Researcher: What is the target, and what are the two sequences?

Modeller: The target is a DNA-deoxyinosine glycosylase from Reinekea, an enzyme that acts on damaged DNA; the sequence may be one domain of it. The binder is a minibinder of 67 residues.

Target sequence: MSDLIQSFSVASGKAPTTLILGSIPGVASLEASQYYAHPRNAFWPIVCAYYGIDINQDYNVRLEQLNQNGVALWDVLKNAERKGSLDSAIKKHSIIANPIDQWLATQERVKKILLNGGTAKKEFMRHFASYIKNRDIDVIACPSTSPAYAAMRFEEKQQRWHAALSKC

Starting design: QKVLTPEQLAEVREKTLKKAKENGDLDDEGLHNHAIHFYSEILGVDPFKLSPEQQAQGLKLFEELKQ

Backbone model:
């Protein structure tokens, strides 16, 4: 039996410079209505360390401070059916992508897109490669912050994410 | 059942490689994701609730697939 998953709306400040895209929210994130809510997800430790944000603050404060640093959060997929908790369980014929191209057209300062994990990378390129071609936007694949991706240690994930965040 | 038997590990390997090839997910993250998916499915355990011993067996299987 599969669940129909709907992702969150984009979380952004007024003039983002960086868009971070996951694939679609995991179970913990859906239950909390928060981006990257699983306690073992590396996302918040990584970005809070990079921007000097106190990770012990409430989610809405952390998100606001991240947005103030020019970072917007979204997911590539708007809707999908998933039988289970992993991206590998997503039913490909059920995928509906978010209108990221339409949003990017309104966001003149976005010069960088970070793709959180291989599913986000594959689905972004499948739906938006034509849009992004020849635009002045860096698209950078980052290792998944999901606790399910345990093969890469936190320190290496952090190093790669910080390199991507620092790239001009 | 605590960890997978050698026969069950062979099944995970076969399914992982087949699915990864079909989907074009042959990089490290893709192989790892499919390996953990089939490991947890065959064991009948939530992939986010694998014990340390189960995680270690799954990671060993993944490392062998990279070869």
């Amino acid at each position: 039996m599969s669940d129909l998953i709907q992702s969150f709306s984009v979380a952004s400040g007024k003039a983002p410079t960086t868009l971070i895209l996951g694939s679609i929210p995991g179970v913990a994130s859906l239950e909390a209505s928060q981006y990257y809510a699983h306690p073992r997800n590396a996302f918040w430790p990584i970005v809070c360390a990079y921007y000097g944000i106190d990770i012990n603050q409430d989610y809405n404060v952390r998100l606001e401070q991240l947005n103030q640093n020019g970072v917007a959060l979204w997911d590539v997929l708007k809707n999908a059916e998933r039988k289970g908790s992993l991206d590998s369980a997503i039913k490909k014929h059920s995928i509906i992508a978010n209108p990221i191209d339409q949003w990017l057209a309104t966001q003149e300062r976005v010069k960088k897109i970070l793709l959180n994990g291989g599913t986000a990378k594959k689905e972004f390129m499948r739906h938006f490669a034509s849009y992004i071609k020849n635009r002045d936007i860096d698209v950078i694949a980052c290792p998944s912050t999901s606790p399910a991706y345990a093969a890469m240690r936190f320190e290496e994930k952090q190093q790669r994410w910080h390199a991507a965040l620092s790239k001009c | 059942q605590k960890v997978l038997t050698p026969e069950q590990l062979a099944e995970v390997r076969e399914k992982t490689l087949k699915k990864a090839k079909e989907n074009g997910d042959l990089d490290d993250e893709g192989l790892h994701n499919h390996a953990i998916h089939f490991y947890s499915e065959i064991l009948g355990v939530d992939p986010f609730k694998l014990s340390p011993e189960q995680q270690a067996q799954g990671l060993k299987l993944f490392e062998e697939l990279k070869q």

Researcher: Where does the binder sit, and how firm is the evidence?

Modeller: The site combines helix residues Asp87 to Lys92 and Gly118 to Lys122 with loops around His38, Arg40, Leu86, Gly117 and Pro143 to Ala151. It is a mix of small residues, exposed backbone, the aromatic Tyr149 and positively charged lysines. In the starting design, binder Asp25 forms a salt bridge with target Lys122, helix 2 of the binder lies across Ser88, Gly117 and Tyr149, Phe48 packs among Leu86, Pro147 and Ala148, and helix 3 reaches Ala151. All structures and outcomes here are computed, with binding judged by a model's view of the interface, not measured in a laboratory.

Researcher: Start with helix 2. What does the E29G mutant do?

Modeller: It ranks lower than the starting design, so the swap is dropped. Glu29 of the binder packs on the target's Gly117 and Tyr149, and its side chain hydrogen-bonds to the backbone of Gly118. The mutant has no dependable modelled pose, so its new contacts can't be read. A likely reason for the drop is that glycine has no side chain to replace either interaction.

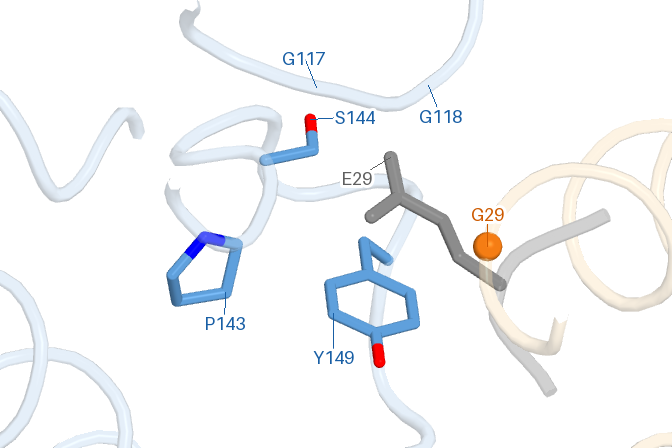
Close-up of E29G, with the old side chain in gray, the new one in orange, and the target's Gly117, Gly118, Pro143, Ser144 and Tyr149 in blue. Dashes in these pictures mark polar contacts in a single prediction; the text follows the consensus of the predictions, so the two can differ.

Researcher: Next, N33Q/L59I, one swap in helix 2 and one in helix 3?

Modeller: This mutant is predicted to boost binding and becomes the best design so far. Binder Asn33 makes only slight contact with target Ser88, whereas Gln33 packs on Asp87 and Ser88 and its side chain hydrogen-bonds to the Ser88 backbone. Residue 59 shifts its packing from target Ala151 to Ala150. Glutamine's longer polar side chain probably helps it reach Ser88, but the two swaps are not separated.

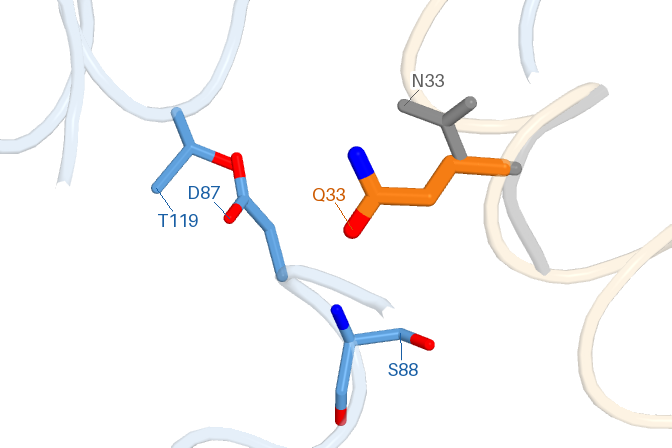
Close-up of N33Q beside the target's Asp87, Ser88 and Thr119.

Researcher: With both of those kept, what about E29V/I59V?

Modeller: It ranks far lower and is not kept. In the best design so far, binder Glu29 also packs on the target's Ser144, besides Gly117 and Tyr149, and still bonds to the Gly118 backbone; Ile59 packs on Ala150. The mutant's pose is too uncertain to show what replaces these contacts. Valine cannot hydrogen-bond through its side chain, which may be part of the cost, though the smaller residue at 59 could contribute too.

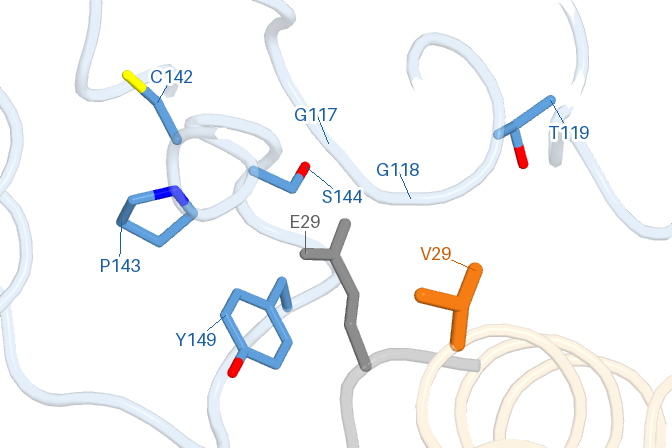
Close-up of E29V, with the target's Gly117, Gly118, Thr119, Cys142, Pro143, Ser144 and Tyr149.

Researcher: And D25E/E29Y, which alters a loop acid and the helix 2 glutamate together?

Modeller: The pair is predicted to diminish binding, so the best design so far stands. Binder Asp25 forms the salt bridge with target Lys122, while Glu29 holds its place by Gly117, Gly118, Ser144 and Tyr149. Neither new residue can be placed with confidence. D25E keeps the negative charge and E29Y loses one, so lost charge at 29 is a plausible factor, but the pair leaves the blame unassigned.

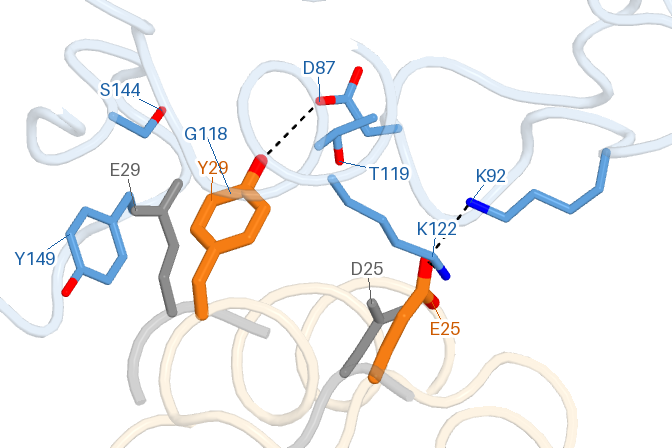
Close-up of D25E/E29Y, with the target's Asp87, Lys92, Gly118, Thr119, Lys122, Ser144 and Tyr149.

Researcher: Now a single swap further along helix 2: H32Y?

Modeller: H32Y ranks far higher and is carried forward. Binder His32 packs on the target's Tyr149, Ala150 and Ala151, and Tyr32 packs on the same three residues. The contact list therefore doesn't explain the size of the gain. One inference is that tyrosine's larger aromatic ring suits this patch of an aromatic and two alanines better.

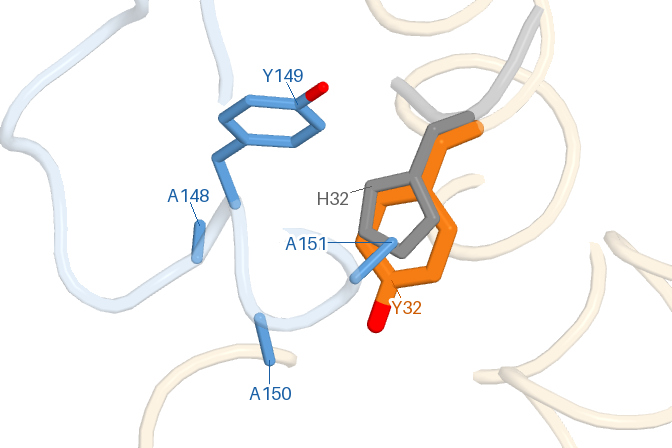
Close-up of H32Y against the target's Ala148, Tyr149, Ala150 and Ala151.

Researcher: Does a tyrosine one position along, Q33Y, do the same?

Modeller: No, that mutant ranks lower, and Gln33 stays. Binder Tyr33 packs on target Ala148 and Tyr149 and hydrogen-bonds to Ser144, but gives up glutamine's packing on Asp87 and Ser88. Its backbone, not its side chain, now bonds to Ser88. Nearby, binder His37 loses its contacts with Ser88 and Ala89, while Asn23 and Asp25 gain contacts with Lys92. The bulkier ring may disturb the neighbouring contacts more than its own new ones repay.

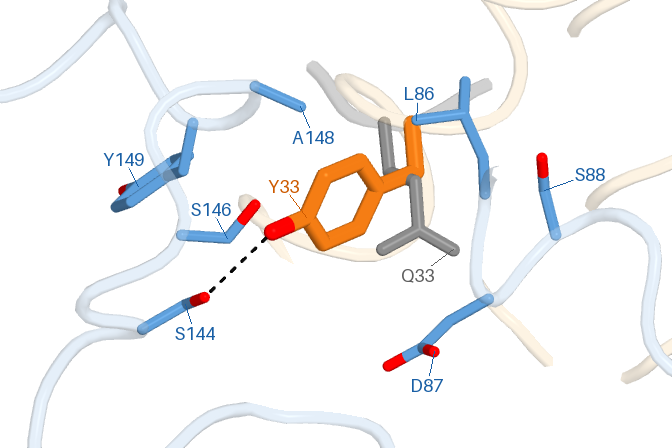
Close-up of Q33Y, with the target's Leu86, Asp87, Ser88, Ser144, Ser146, Ala148 and Tyr149.

Researcher: What if Tyr32 goes back to histidine while a helix 1 lysine changes, as K19F/Y32H?

Modeller: This mutant is predicted to be strongly damaging and is set aside. Binder His32 still packs on target Tyr149, Ala150 and Ala151, and even hydrogen-bonds to the Ala148 backbone. Residue 19 has no steady target contact before or after. Elsewhere, target Lys122 loses both the bond from Asn23's backbone and the salt bridge with Asp25. The drop fits the earlier preference for tyrosine at 32, though K19F may add to it.

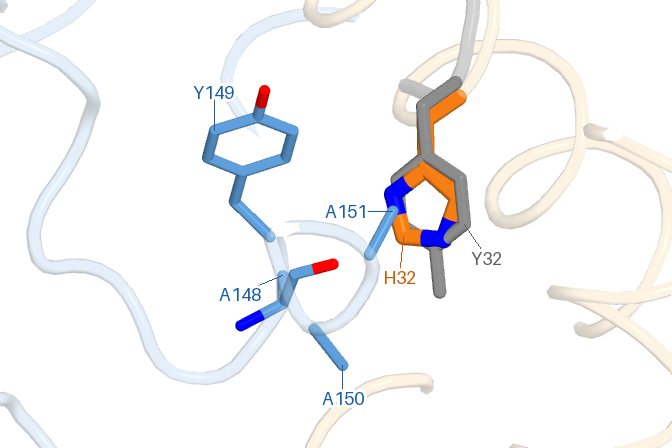
Close-up of Y32H from the K19F/Y32H mutant, with the target's Ala148, Tyr149, Ala150 and Ala151.

Researcher: How does P47F/F62H fare, with one swap in the loop after helix 2 and one in helix 3?

Modeller: Far lower in rank, so neither swap is kept. Binder Pro47 packs on the target's Leu86 and binder Phe62 on Ala151, both greasy contacts. No trustworthy pose shows what the new residues do. Histidine is more polar than phenylalanine and may suit Ala151 less well, but the loss can't be divided between the two positions.

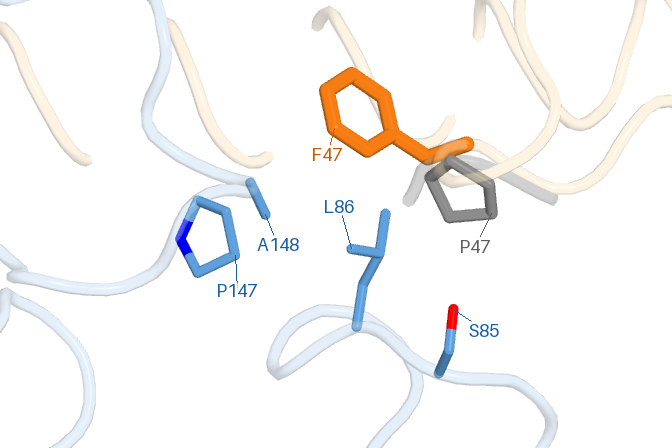
Close-up of P47F, with the target's Ser85, Leu86, Pro147 and Ala148.

Researcher: Back to position 29, with E29T alone?

Modeller: E29T is predicted to diminish binding by a wide margin, and Glu29 remains. In the best design so far, that binder residue packs on target Gly117, Ser144 and Tyr149, and its side chain bonds to the backbones of both Gly118 and Ser144. The mutant's pose is unsettled. Threonine is polar but shorter and uncharged, so it probably cannot stand in for glutamate here.

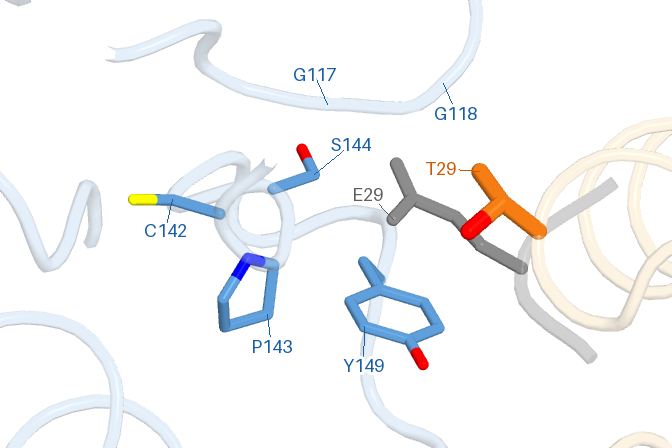
Close-up of E29T, with the target's Gly117, Gly118, Cys142, Pro143, Ser144 and Tyr149.

Researcher: And E29P/F62Y?

Modeller: That mutant also ranks far lower and goes no further. Binder Glu29 has the packing and two backbone bonds just described, and Phe62 packs on target Ala151. The model offers no reliable position for either replacement. Proline tends to disrupt a helix and lacks glutamate's acid group, so it is a likely contributor; the share due to F62Y is unknown.

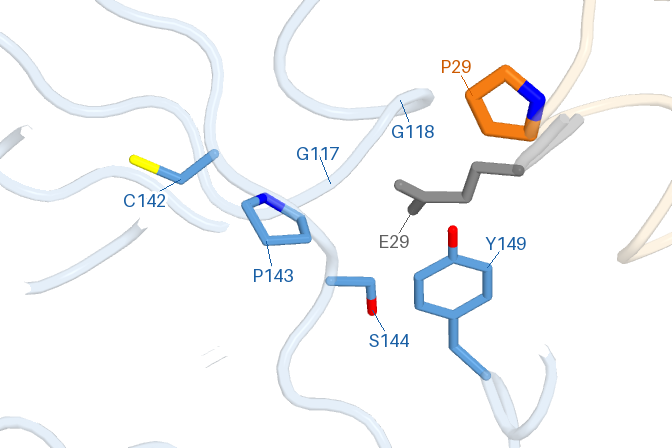
Close-up of E29P, with the target's Gly117, Gly118, Cys142, Pro143, Ser144 and Tyr149.

Researcher: What about E29T/H34T, two threonines in helix 2?

Modeller: The double swap is predicted to be badly damaging, and the best design so far is unchanged. Binder His34 makes only a glancing contact with target Ser88, while Glu29 is heavily engaged. The new contacts remain unresolved. Since E29T alone also ranks far lower, it probably accounts for much of this result, leaving the effect of H34T unclear.

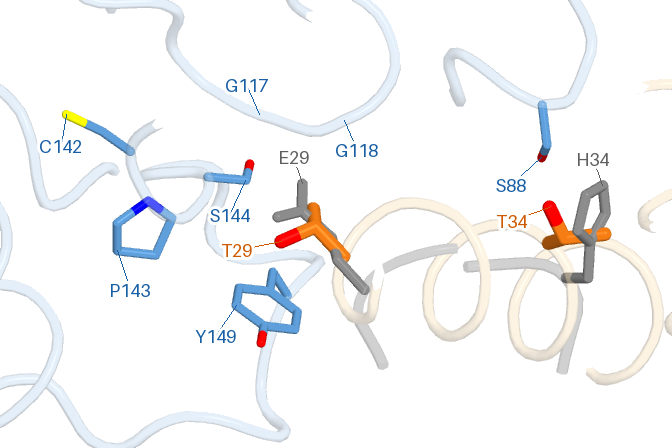
Close-up of E29T/H34T, with the target's Ser88, Gly117, Gly118, Cys142, Pro143, Ser144 and Tyr149.

Researcher: Consider D28Y/I59L, which adds an aromatic in helix 2 and restores leucine in helix 3.

Modeller: It ranks far lower, so Asp28 and Ile59 stay. Binder Asp28 has no steady target contact, whereas Tyr28 packs on target Ala151. Leu59 moves from Ala150 to Ala151, while binder Gln55 loses Ala150 and Phe62 loses Ala151. The new bulk may crowd helix 3 away from the alanines, but either swap could be responsible.

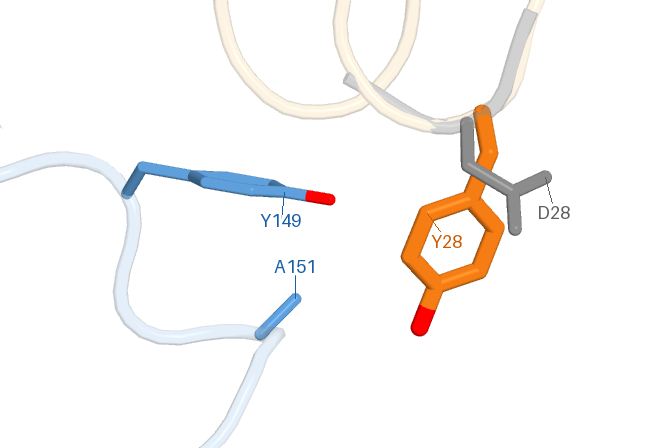
Close-up of D28Y, with the target's Tyr149 and Ala151.

Researcher: Now I36L/L50I, in helix 2 and the loop before helix 3?

Modeller: The pair is predicted to be advantageous and becomes the best design so far. Binder Ile36 only grazes target Leu86, while Leu36 packs on both Leu86 and Ala148. Residue 50 has no steady target contact in either form. Leucine's greasy side chain seems to suit this nonpolar patch, although a contribution from L50I can't be excluded.

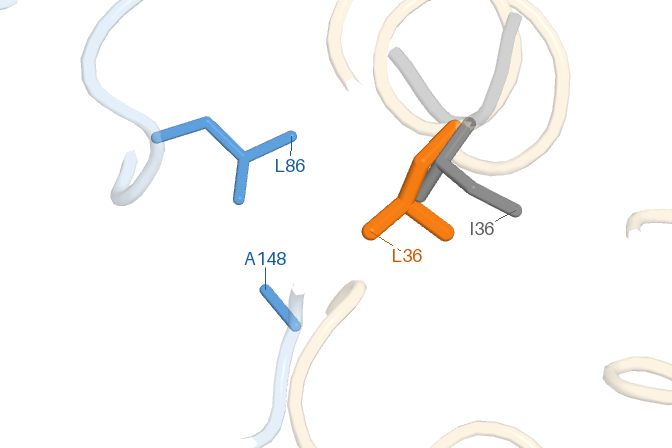
Close-up of I36L, with the target's Leu86 and Ala148.

Researcher: With those in place, does Y32F/D46N change much?

Modeller: Yes, it drops far down the ranking and is rejected. Binder Phe32 packs on the same target residues as Tyr32, namely Tyr149, Ala150 and Ala151, and residue 46, in a loop, touches Ser85 only lightly in both forms. Ile59 loses Ala150. These changes hardly explain so large a drop. Loss of tyrosine's hydroxyl or of Asp46's charge may matter, and the pair can't say which.

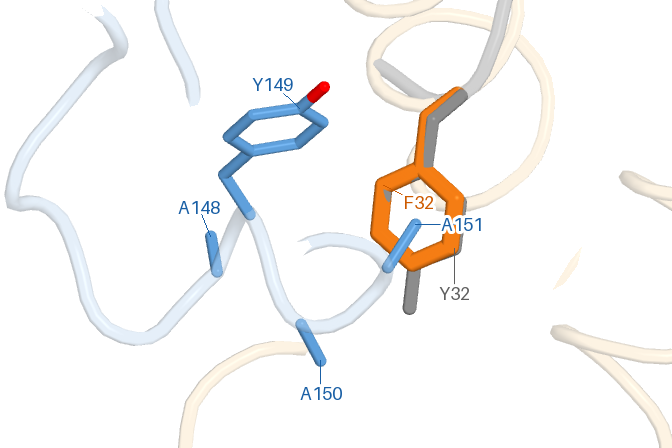
Close-up of Y32F, with the target's Ala148, Tyr149, Ala150 and Ala151.

Researcher: And phenylalanine at both helix 2 positions, E29F/Y32F?

Modeller: Binding is predicted to be greatly diminished, so both original residues stay. Binder Glu29 supplies the side-chain bonds to the target's Gly118 and Ser144 backbones, and Tyr32 covers Tyr149, Ala150 and Ala151. No clear pose emerges for the mutant. Phenylalanine can't replace glutamate's charge or hydrogen bonding, a probable part of the loss, with Y32F's share unresolved.

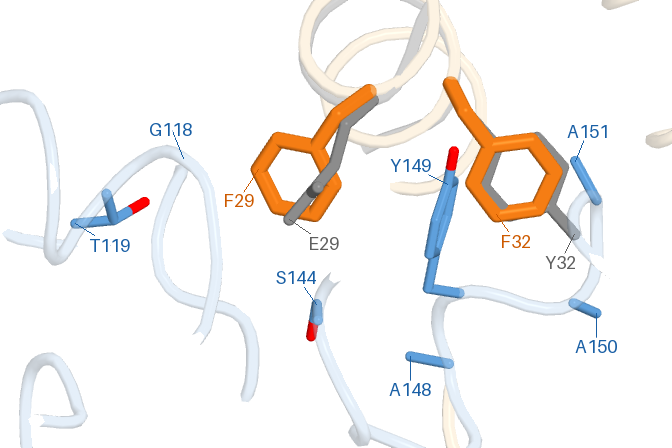
Close-up of E29F/Y32F, with the target's Gly118, Thr119, Ser144, Ala148, Tyr149, Ala150 and Ala151.

Researcher: How about L36M/D46N?

Modeller: It ranks far lower, and Leu36 and Asp46 are retained. Binder Met36 keeps only a faint contact with target Leu86 and loses Ala148. Asn46, like Asp46, just brushes Ser85. Binder His34 gains packing on Ser88, but Ile59 loses Ala150. The weaker nonpolar contact at 36 is a reasonable suspect, with D46N a possible accomplice.

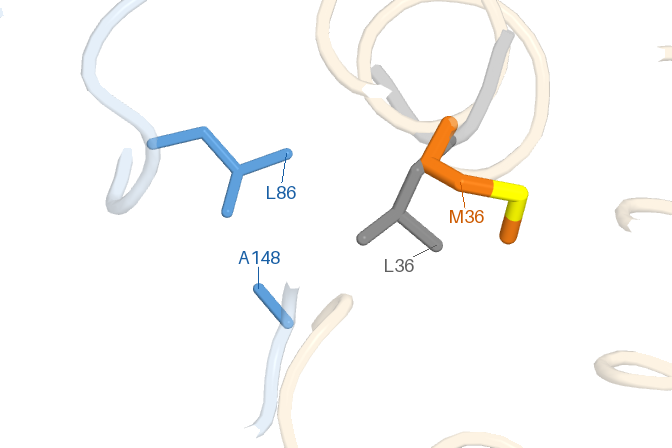
Close-up of L36M, with the target's Leu86 and Ala148.

Researcher: Then E29T/Y32L?

Modeller: This one is predicted to be severely damaging and isn't adopted. It removes binder Glu29, with its bonds to the Gly118 and Ser144 backbones, and Tyr32, with its packing on target Tyr149 and the alanines. The mutant's own pose is not reliable. E29T is already damaging by itself; leucine also lacks an aromatic ring, so Y32L may add to the loss.

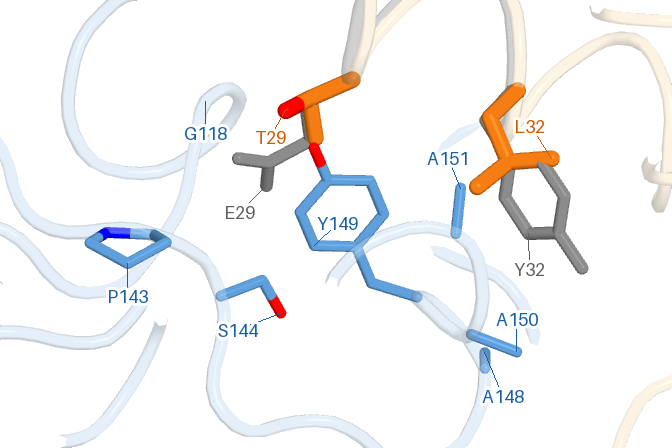
E29T/Y32L laid onto the earlier design's pose, with the target's Gly118, Pro143, Ser144, Ala148, Tyr149, Ala150 and Ala151.

Researcher: What does Q33N/H34S do at the Ser88 end of helix 2?

Modeller: It ranks far lower, leaving Gln33 and His34 in place. Binder Asn33 only skims target Leu86 and Ser88, losing glutamine's packing on Asp87 and its bond to the Ser88 backbone. Ser34 has no steady contact, and Asn23 loses its backbone bond to Lys122. Asparagine is probably too short to do glutamine's job, but H34S may also contribute.

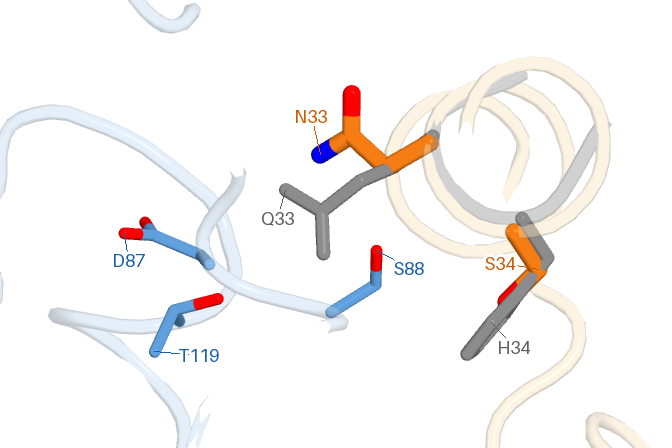
Close-up of Q33N/H34S, with the target's Asp87, Ser88 and Thr119.

Researcher: And N23W/L36V, pairing helix 1 with helix 2?

Modeller: The mutant ranks lower and is not carried forward. Binder Trp23 adds packing on target Lys92 and keeps the backbone bond to Lys122. Val36 still packs on Leu86 but loses Ala148. Around Ser88, Lys19, Gln33 and His34 gain hydrogen bonds, while Gln33 loses packing and His37 loses its bond; Ile59 also loses Ala150. Valine's smaller side chain may explain the lost Ala148 contact, but not necessarily the whole result.

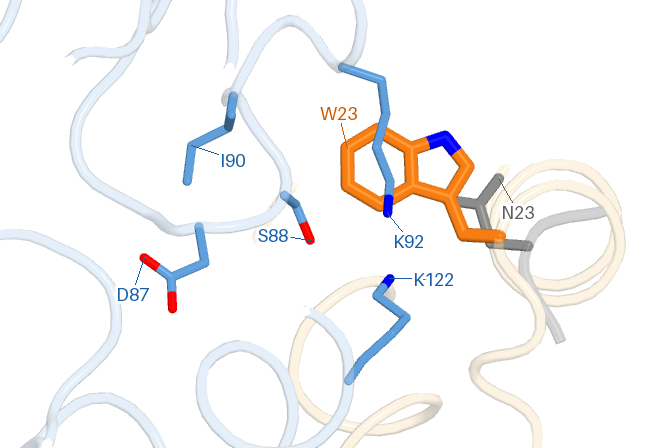
Close-up of N23W, with the target's Asp87, Ser88, Ile90, Lys92 and Lys122.

Researcher: Which design stands as the overall best?

Modeller: The one that takes I36L/L50I on top of N33Q/L59I and H32Y. It ranks far higher than the starting design, and its predicted interface is confident.

Best design: QKVLTPEQLAEVREKTLKKAKENGDLDDEGLYQHALHFYSEILGVDPFKISPEQQAQGIKLFEELKQ

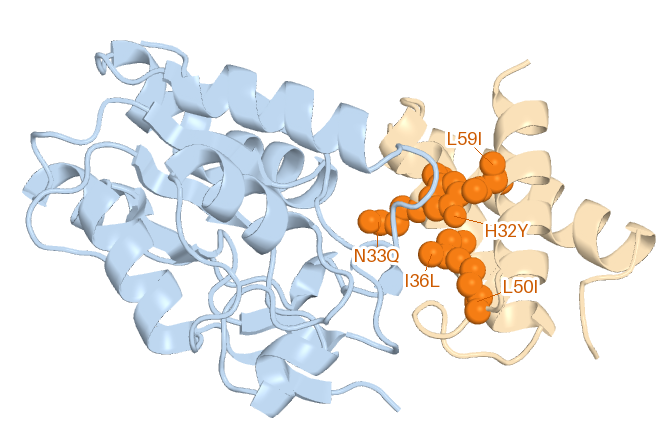
The whole complex, with the target in pale blue, the binder in pale orange, and the side chains that differ from the start as orange spheres.

Researcher: So what does this target want from a binder?

Modeller: The predictions favor a helix 2 that carries most of the interface. At 29 they favor glutamate, whose side chain bonds to the Gly118 and Ser144 backbones: every replacement ranks lower, including glycine and threonine tested alone. At 32 they favor tyrosine over histidine against Tyr149, Ala150 and Ala151; phenylalanine and leucine also do poorly, but only in combined swaps. At 33, glutamine suits Asp87 and Ser88. Tyrosine alone ranks lower, and asparagine looks too short, though it is never tested alone.

At 36, leucine appears to suit Leu86 and Ala148 better than isoleucine, methionine or valine, again only from paired swaps. Around these, Asp25 offers a negative charge to Lys122, Phe48 packs among Leu86, Pro147 and Ala148, and nonpolar Ile59 and Phe62 meet the alanines. The advice on Asp25, Ile59 and Phe62 is tentative, because their swaps always come with others, and Phe48 is never varied.

What the predictions advise against is replacing Glu29, putting a bulky ring at 33, or trimming the side chain at 36. They also counsel caution with D46N, which appears in two poor mutants but never by itself. A new contact is not enough: Tyr33, Tyr28 and Trp23 all gain some, yet their mutants rank lower.